# Antibody Fv variants against a DUF3892 family protein

Target, a DUF3892 family protein: MSKWPDYVITAVRYDGDTIERVRVYEGDGEQLTDRQTRSRTAVMLSLFVQRDYCTAYQDGNGEWRKGADVETVDVDGTTYIRTDGNDIASDDLGELPDF

Starting Fv: VH: EVQLVQSGAEVKKPGESLKISCKGSGYTSTNGFFGWVRQMPGKGLEWMGLIILNGGATEYSPSFQGQVTISADKSITTAYLQWSSLKASDTAMYYCARSDNRRHFKYDSWGQGTLVTVSS VL: DIVMTQTPLSSPVTLGQPASISCRSSQSLADVKGDSFLSWLQQRPGQPPRLLIYEVSKRDSGVPDRFSGSGAGTDFTLKISRVEAEDVGVYYCMQSTYDTSTFGGGTKVEIK

Predicted complex (target, then binder):
């Protein structure tokens, strides 16, 4: 029904192999609102309470386009945040700008 | 039945280090998180931070960021609260709490408390 | 940081009469899906805190139905329909909607 999931990640800052912070918007049905910065732990807590995340990028016209759904994977008892579903011991949100 | 058993009372001097523990039992899932709460003598409750059991991610209250370290053991059954250098103002009761319910953000299990006394 | 303000600070109540505790947050506790992660805790004298209500109005297991929670946005209420002697203690609201949790200042309920 909605164009966007609950949260939309548009930029990421890594600290080594894991996310430090992400830039997100809230999905308000058809629009992205309330840009904010969230920690890795905040993203994980949101996912634990069944809030959905995706990535997004701007096209050549500056309009937001949906990227990939954000998932968790467990590798040797540690949870990582990834868009590709691969069992790799690192976070990976694909190609997003730094901020 | 979920039970959280905290380590015993501590009497320390300013400048000393301390690590107190909260051991959970009565559950089979390693999902969920532990939180730590301070209660200074005669005062209300203060949320200090949490650790997500799977993966060890932490979040701290701004008031406690950099003041304490929250960690958990590899088995994800014991959470820890640690100071590198205690102050007299750290004298308080410290509670741990745990949530097993991933659908609801609630702290439904609580430890008995650990009294920490820091005096010169 | 989200500030949680509780009123009253003290609520002396005649046994069998109702009590009402207010909690106000500095900003809306509704998240992106409209859920508010607002809990009520009870701390009896000399005991650790105990969860009573979560998500504004849901009673935790074993909590008597004389306890009820209500509210939305920034204004929330815990009601005890008929105060019993065992209800003496301090009650706290707690928000967990944002990245960090915060407690209200507490409300002492006592029998007068």
């Amino acid at each position: 029904m909605s164009k966007w999931p609950d949260y939309v990640i548009t930029a990421v800052r890594y600290d080594g192999d894991t996310i430090e912070r992400v830039r997100v918007y809230e999905g308000d049905g058809e629009q992205l609102t309330d840009r904010q910065t969230r920690s890795r732990t905040a993203v994980m807590l949101s996912l634990f309470v069944q809030r959905d995340y995706c990535t997004a990028y701007q096209d050549g016209n500056g309009e937001w386009r949906k990227g990939a759904d954000v998932e968790t994977v467990d590798v040797d008892g540690t949870t990582y945040i990834r868009t590709d579903g691969n069992d790799i011991a690192s976070d990976d949100l694909g190609e997003l700008p730094d901020f | 039945e979920v039970q959280l058993v905290q380590s015993g009372a501590e009497v320390k001097k300013p400048g000393e280090s301390l690590k107190i523990s909260c051991k959970g039992s009565g559950y089979t899932s390693t999902n969920g998180f532990f939180g730590w709460v301070r209660q200074m003598p005669g005062k209300g409750l203060e949320w200090m931070g949490l650790i997500i059991l799977n993966g060890g991610a932490t979040e701290y209250s701004p008031s406690f960021q950099g003041q304490v370290t929250i960690s958990a053991d590899k088995s994800i059954t014991t959470a820890y609260l640690q100071w590198s250098s205690l102050k007299a103002s750290d004298t308080a009761m410290y509670y741990c709490a745990r949530s097993d319910n991933r659908r609801h953000f609630k702290y439904d299990s609580w430890g008995q408390g650990t009294l920490v006394t820091v005096s010169s | 940081d989200i500030v949680m303000t509780q009123t009253p600070l003290s609520s002396p109540v005649t046994l069998g009469q109702p009590a009402s505790i207010s909690c106000r947050s500095s900003q809306s506790l509704a998240d992106v899906k409209g859920d508010s992660f607002l809990s009520w805790l009870q701390q009896r004298p000399g005991q650790p805190p105990r969860l009573l209500i979560y998500e504004v109005s849901k009673r935790d297991s074993g909590v008597p139905d004389r306890f009820s929670g209500s509210g939305a946005g920034t204004d929330f209420t815990l009601k005890i329909s008929r105060v019993e002697a065992e209800d003496v203690g301090v009650y706290y609201c707690m928000q967990s909607t944002y990245d960090t949790s915060t407690f209200g200042g507490g409300t002492k309920v006592e029998i007068k």

The site centred on a target helix bearing R40, T41, A42, M44, L45, F48 and V49. Neighbouring strands and loops supplied charged and polar residues, including D6, R38, S39, R51 and T79. The heavy chain covered much of the helix, while the light chain reached the charged margins. Residues are numbered sequentially along each chain, not by an antibody convention.

All structures and binding effects described here were predicted computationally, and none was measured experimentally.

## Trial 1: light-chain F37K

Light-chain F37, in CDR-L1, rested against target V49 and was replaced with lysine. The modelled interface deteriorated sharply, and the starting Fv remained the working design. The variant could not be placed reliably on the target. Exchanging an aromatic ring for a positive charge beside hydrophobic V49 was a plausible cause.

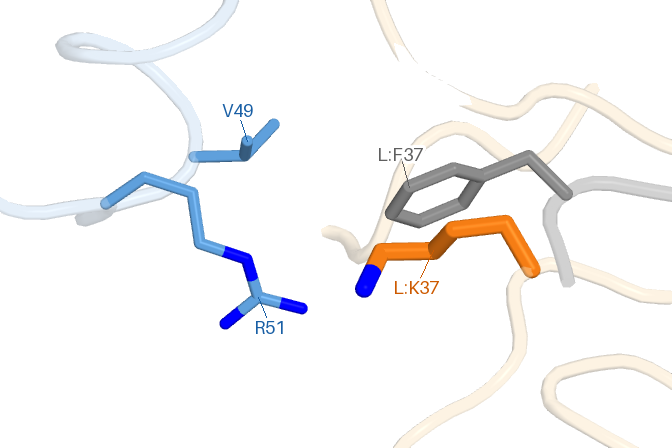
Light-chain F37K, with the old side chain in gray, the new one in orange, and target V49 and R51 in blue. Throughout, dashed lines are the polar contacts of just the one model drawn; the discussion ignores those that don't recur across predictions.

## Trial 2: heavy-chain R102Y

Tyrosine replaced heavy-chain R102, a CDR-H3 residue that only grazed target F48 and V49. The variant outperformed the starting Fv in silico and became the working design. The tyrosine packed against F48, although heavy-chain A57 lost its contact with target T41. Pairing two aromatic side chains probably helped in this background.

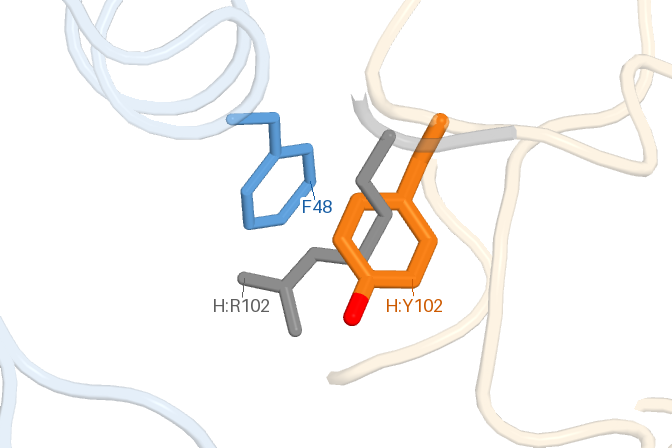
Heavy-chain R102Y beside target F48.

## Trial 3: heavy-chain A57S

Heavy-chain A57, in CDR-H2, now lay at the fringe of target R40, T41 and M44, and was changed to serine. The modelled interface was about as favorable as before, and alanine was retained. Serine hydrogen-bonded to R40 and packed against T41, but these gains may only have repaid the cost of removing water from its hydroxyl.

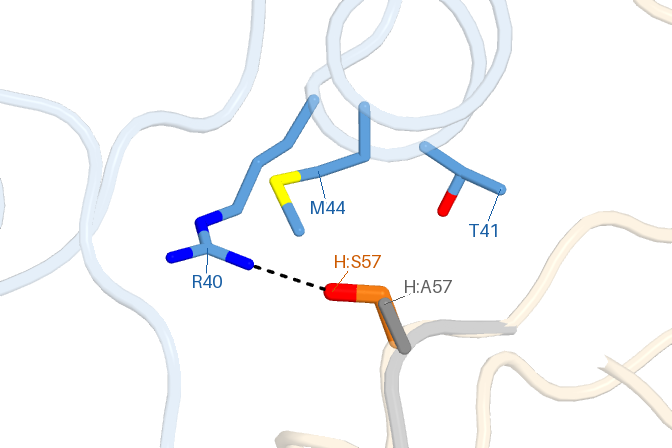
Heavy-chain A57S with target R40, T41 and M44.

## Trial 4: heavy-chain H104F

Phenylalanine was substituted for heavy-chain H104, which made marginal contact with target V49 from CDR-H3. This variant underperformed the working design in silico and was set aside. The new ring also did little more than brush V49. It gained no evident packing in this background, but the contacts did not explain the decline.

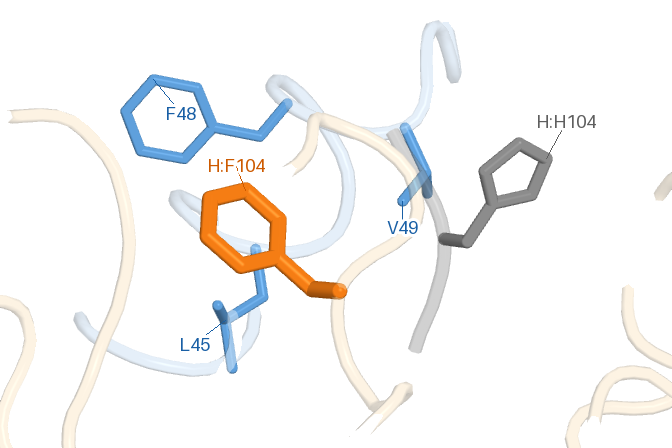
Heavy-chain H104F with target L45, F48 and V49.

## Trial 5: light-chain D31N

Light-chain D31, which formed a salt bridge from CDR-L1 to target R51, was changed to asparagine. The modelled interface deteriorated severely, so aspartate stayed. No dependable binding arrangement emerged for the variant. Because asparagine is similar in size but neutral, the result suggested that the negative charge facing R51 mattered.

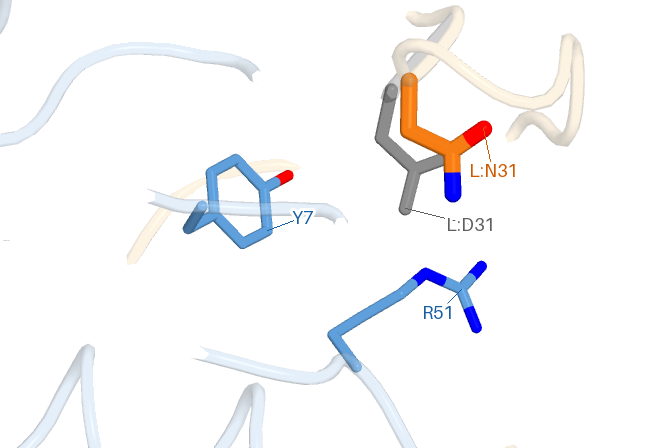
Light-chain D31N, laid onto the earlier design's pose, with target Y7 and R51.

## Trial 6: heavy-chain G55A

Alanine replaced heavy-chain G55, a CDR-H2 residue in slight contact with target G77 and T78. The modelled interface improved, and G55A joined R102Y in the working design. The added methyl group packed against target M44. Heavy-chain A57 regained target T41, and the hydrogen bond from heavy-chain N54 to target T79 became one between their backbones. Alanine may have both supplied hydrophobic contact and steadied the loop.

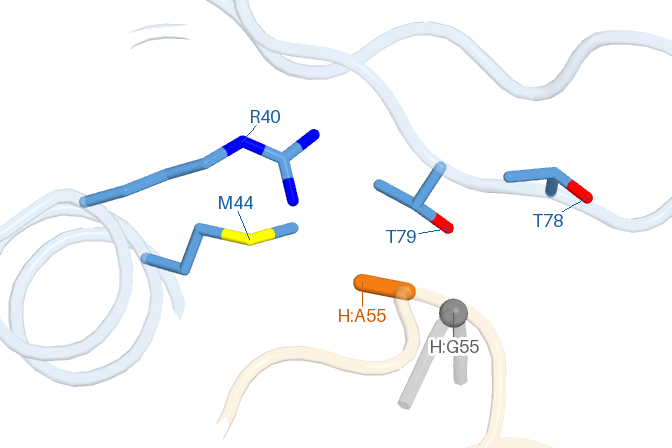
Heavy-chain G55A with target R40, M44, T78 and T79.

## Trial 7: heavy-chain Y102R

Heavy-chain Y102, then packed against target F48, was returned to arginine. The two versions performed about equally in silico, and the working design kept tyrosine. Arginine now also lay against F48. With heavy-chain A55 present, either long side chain could apparently serve, so the earlier advantage of tyrosine seemed to depend on context.

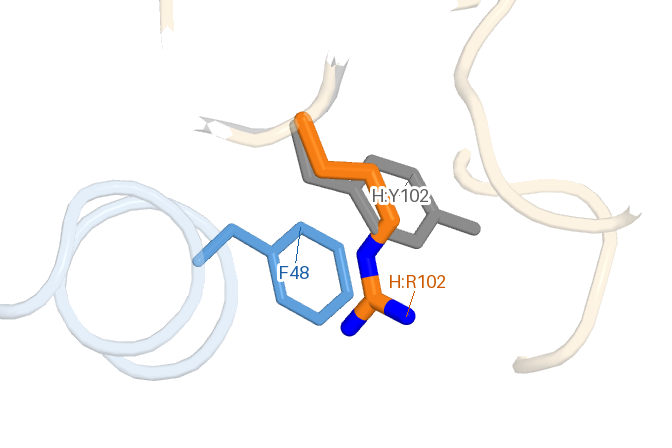
Heavy-chain Y102R beside target F48.

## Trial 8: heavy-chain A57Y

Heavy-chain A57, in contact with target T41, was enlarged to tyrosine. The variant underperformed by a wide margin in silico and was dropped. Tyrosine packed against target R40 and M44 and hydrogen-bonded to R40 and the T79 backbone. However, heavy-chain A55 lost M44, and light-chain D99 lost its salt bridge to target R38. Since serine had been tolerated here, the bulk of the ring probably displaced more useful contacts.

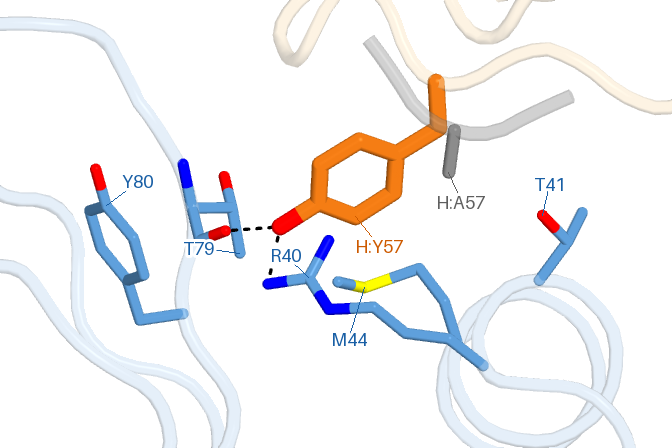
Heavy-chain A57Y with target R40, T41, M44, T79 and Y80.

## Trial 9: heavy-chain F33V

In CDR-H1, heavy-chain F33 packed against target L45 and was shortened to valine. The modelled interface improved, and the mutation was carried forward. Valine scarcely reached L45, which was now met by heavy-chain H104. Heavy-chain F105 lost contact with L45, as did heavy-chain R103 with target Q50. Removing the ring may have let CDR-H3 settle more favorably on the helix.

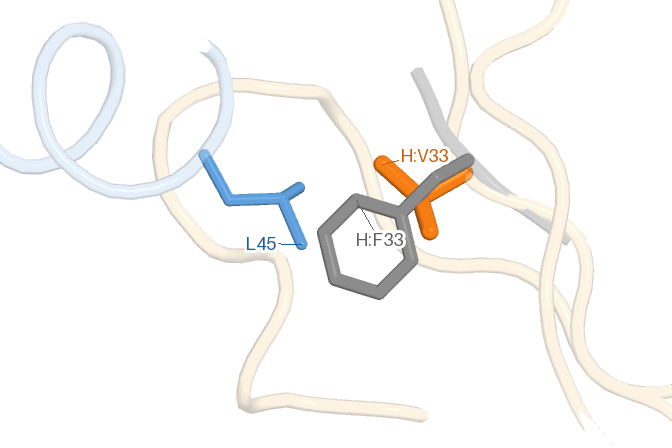
Heavy-chain F33V beside target L45.

## Trial 10: light-chain K33Y

Tyrosine replaced light-chain K33, a CDR-L1 residue that lay against target D6 and R51 and formed a salt bridge with D6. A large deterioration of the modelled interface followed, and lysine was kept. Tyrosine preserved the packing but offered D6 only a hydrogen bond. Heavy-chain L50 also lost target L45, and light-chain D99 lost its bridge to target R38. The missing charge, perhaps with a shift in the whole Fv, was the likely cause.

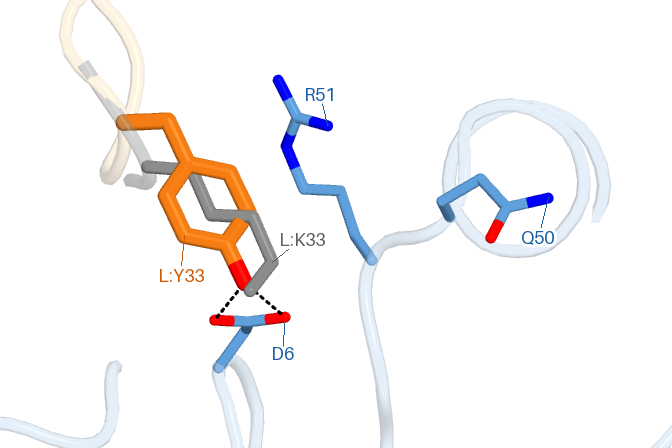
Light-chain K33Y with target D6, Q50 and R51.

## Trial 11: heavy-chain L50E + N54Q + T58S + light-chain D35Q

This trial combined heavy-chain L50E + N54Q + T58S in CDR-H2 with light-chain D35Q in CDR-L1. Beforehand, L50 packed against target L45, the N54 and T58 backbones bonded to target T79 and T41 respectively, and D35 formed a salt bridge with target R51. The combination greatly underperformed in silico and was not adopted.

Both backbone bonds survived, heavy-chain Q54 added contacts with target F48 and T79, and light-chain D99 gained target R21 and S39. However, heavy-chain E50 and light-chain Q35 hardly touched their former partners. Putting a charge beside L45 and removing one from beside R51 were plausible liabilities, although no mutation was tested alone.

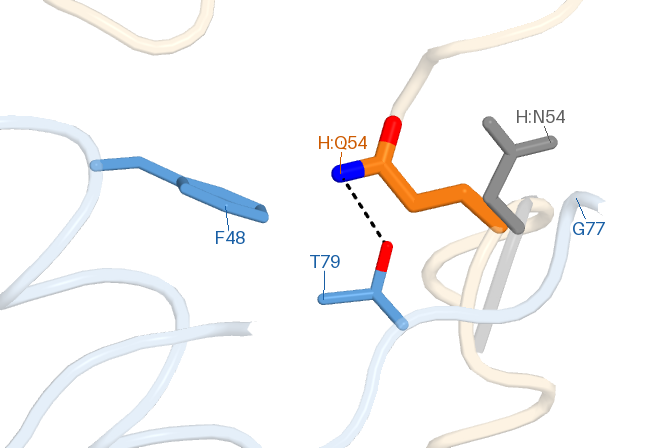
Heavy-chain N54Q with target F48, G77 and T79.

## Trial 12: heavy-chain Y102R + H104F + F105Y + light-chain D99E

Heavy-chain Y102R + H104F + F105Y in CDR-H3 accompanied light-chain D99E in CDR-L3. By this stage Y102 only skimmed target F48 and V49, while H104 packed against target L45 and F105 against V49. D99 formed a salt bridge with target R38 and touched target A42. The variant outperformed the working design in silico and replaced it.

Heavy-chain F104 spanned L45 and V49, Y105 kept V49, and R102 remained peripheral. Light-chain E99 retained A42, paired with target R21 instead of R38, and hydrogen-bonded to the target S39 backbone. Broader hydrophobic coverage and the longer acid might both have contributed, but neither could be singled out. H104F, unfavorable alone earlier, may have been accommodated by the space that heavy-chain F33V had opened.

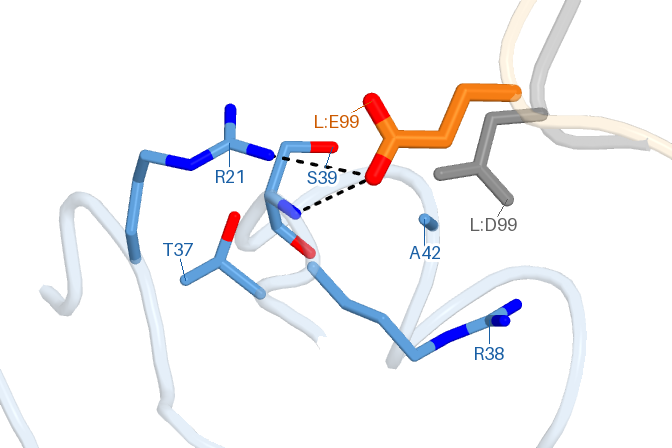
Light-chain D99E with target R21, T37, R38, S39 and A42.

## Trial 13: light-chain K33R

Light-chain K33, still bridging to target D6 and lying against target R51, was changed to arginine. The modelled interface neither improved nor deteriorated appreciably, so lysine stayed. Arginine kept those contacts and added a salt bridge to target D52 and a hydrogen bond to the target Q50 backbone. Repulsion from nearby R51 may have offset the additions.

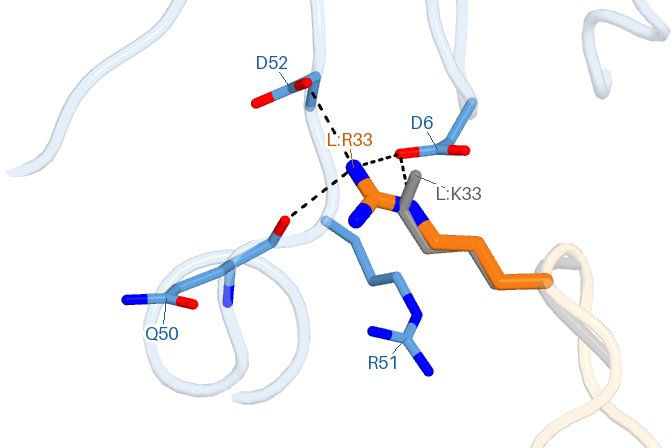
Light-chain K33R with target D6, Q50, R51 and D52.

## Trial 14: heavy-chain L50F + N54D + N101D + light-chain F37L

Heavy-chain L50F + N54D + N101D were introduced with light-chain F37L. L50 had packed against target L45, N54 had shared a backbone bond with target T79, and N101 in CDR-H3 had rested on target F48. F37 by now only grazed target V49 and R51. In silico, the variant underperformed heavily, leaving the working design unchanged.

Heavy-chain F50 contacted target T41 and L45, and D54 added a hydrogen bond to T79, but heavy-chain D101 and light-chain L37 held no persistent target contact. New negative charges near F48, crowding at heavy-chain position 50 or loss of the light-chain ring could each have been responsible.

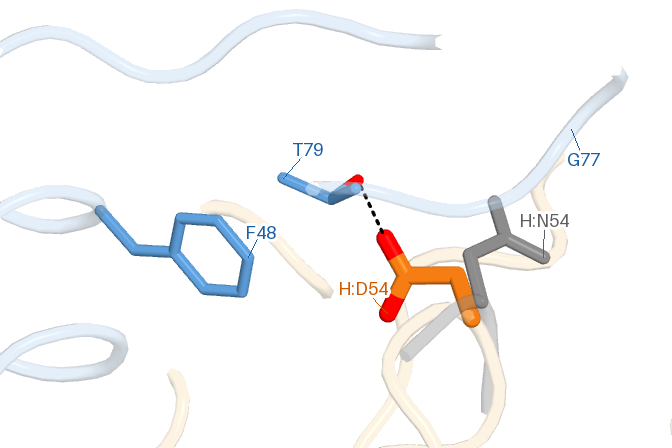
Heavy-chain N54D with target F48, G77 and T79.

## Trial 15: light-chain E99Q

Glutamine replaced light-chain E99, which engaged target R21, the S39 backbone and A42. Performance in silico was essentially unchanged, and glutamate was retained. Glutamine kept only the A42 packing, while the heavy-chain A55 backbone gained a hydrogen bond to target R40. The R21 salt bridge therefore seemed either to contribute little or to be readily compensated.

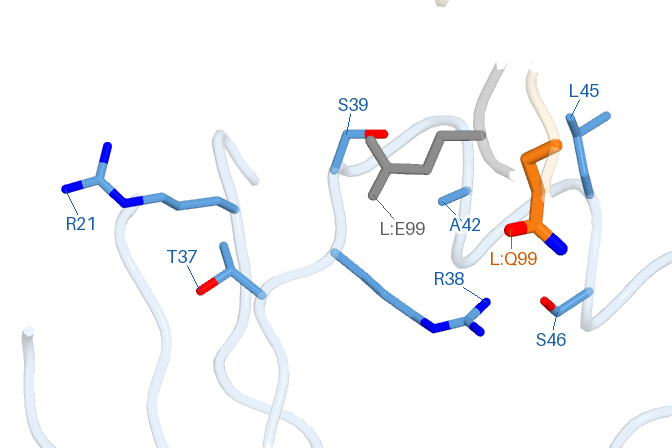
Light-chain E99Q with target residues including R21, R38, S39 and A42.

## Trial 16: heavy-chain N101P

Heavy-chain N101, resting on target F48, was mutated to proline. The variant roughly matched the working design in silico and was not carried forward. Proline also packed against F48, suggesting that this contact did not require the asparagine amide.

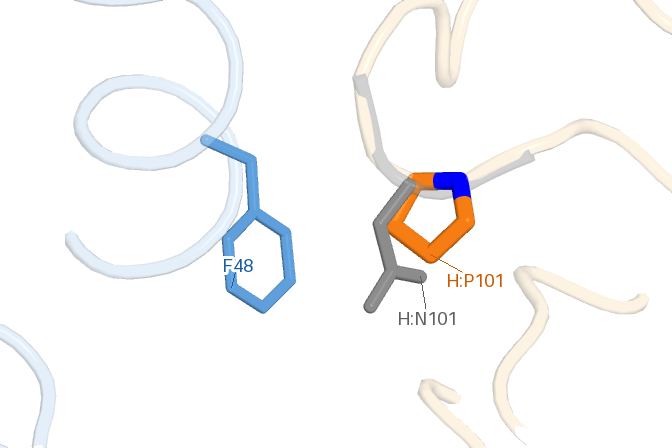
Heavy-chain N101P beside target F48.

## The resulting design and the preferences of the site

The best design overall came from trial 12. It differed from the starting Fv by heavy-chain F33V + G55A + H104F + F105Y and light-chain D99E. It far outperformed the start in silico, and its interface was predicted with confidence.

Final Fv: VH: EVQLVQSGAEVKKPGESLKISCKGSGYTSTNGVFGWVRQMPGKGLEWMGLIILNAGATEYSPSFQGQVTISADKSITTAYLQWSSLKASDTAMYYCARSDNRRFYKYDSWGQGTLVTVSS VL: DIVMTQTPLSSPVTLGQPASISCRSSQSLADVKGDSFLSWLQQRPGQPPRLLIYEVSKRDSGVPDRFSGSGAGTDFTLKISRVEAEDVGVYYCMQSTYETSTFGGGTKVEIK

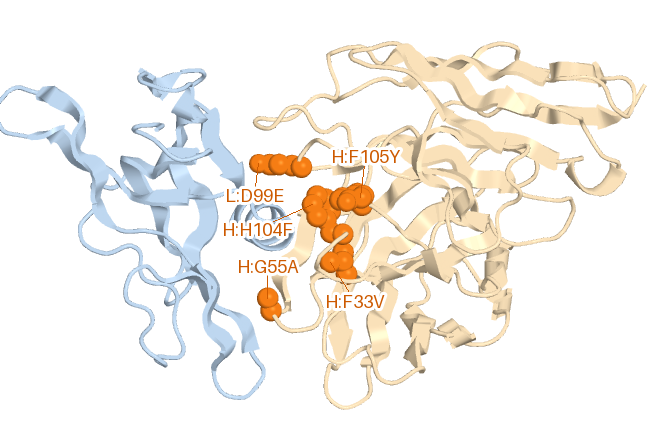
The final complex, with the target in pale blue, the Fv in pale orange and side chains that differ from the start as orange spheres.

The predictions favored nonpolar coverage of the target helix at M44, L45, F48 and V49, supplied by heavy-chain L50, I52, A55, F104 and Y105. Smaller side chains suited neighbouring heavy-chain positions: valine over phenylalanine at 33, and alanine or serine at 57. Heavy-chain N54, T58, E59 and framework K74 bordered this patch with hydrogen bonds to target T79, T41, S39 and T78 respectively.

In CDR-L1, the predictions favored complementary charges: an acid at light-chain 31, and possibly 35, facing target R51, and lysine or arginine at light-chain 33 facing target D6. Light-chain 99 accepted glutamate or glutamine, heavy-chain 101 accepted asparagine or proline, and heavy-chain 102 accepted arginine or tyrosine in later backgrounds.

The predictions disfavored neutralizing light-chain D31 or K33, placing lysine at light-chain 37, and putting a large ring at heavy-chain 57. Acids beside the hydrophobic patch were also suspect, though tested only in combinations. Added hydrogen bonds did not make up for disrupted helix packing and lost charge pairs.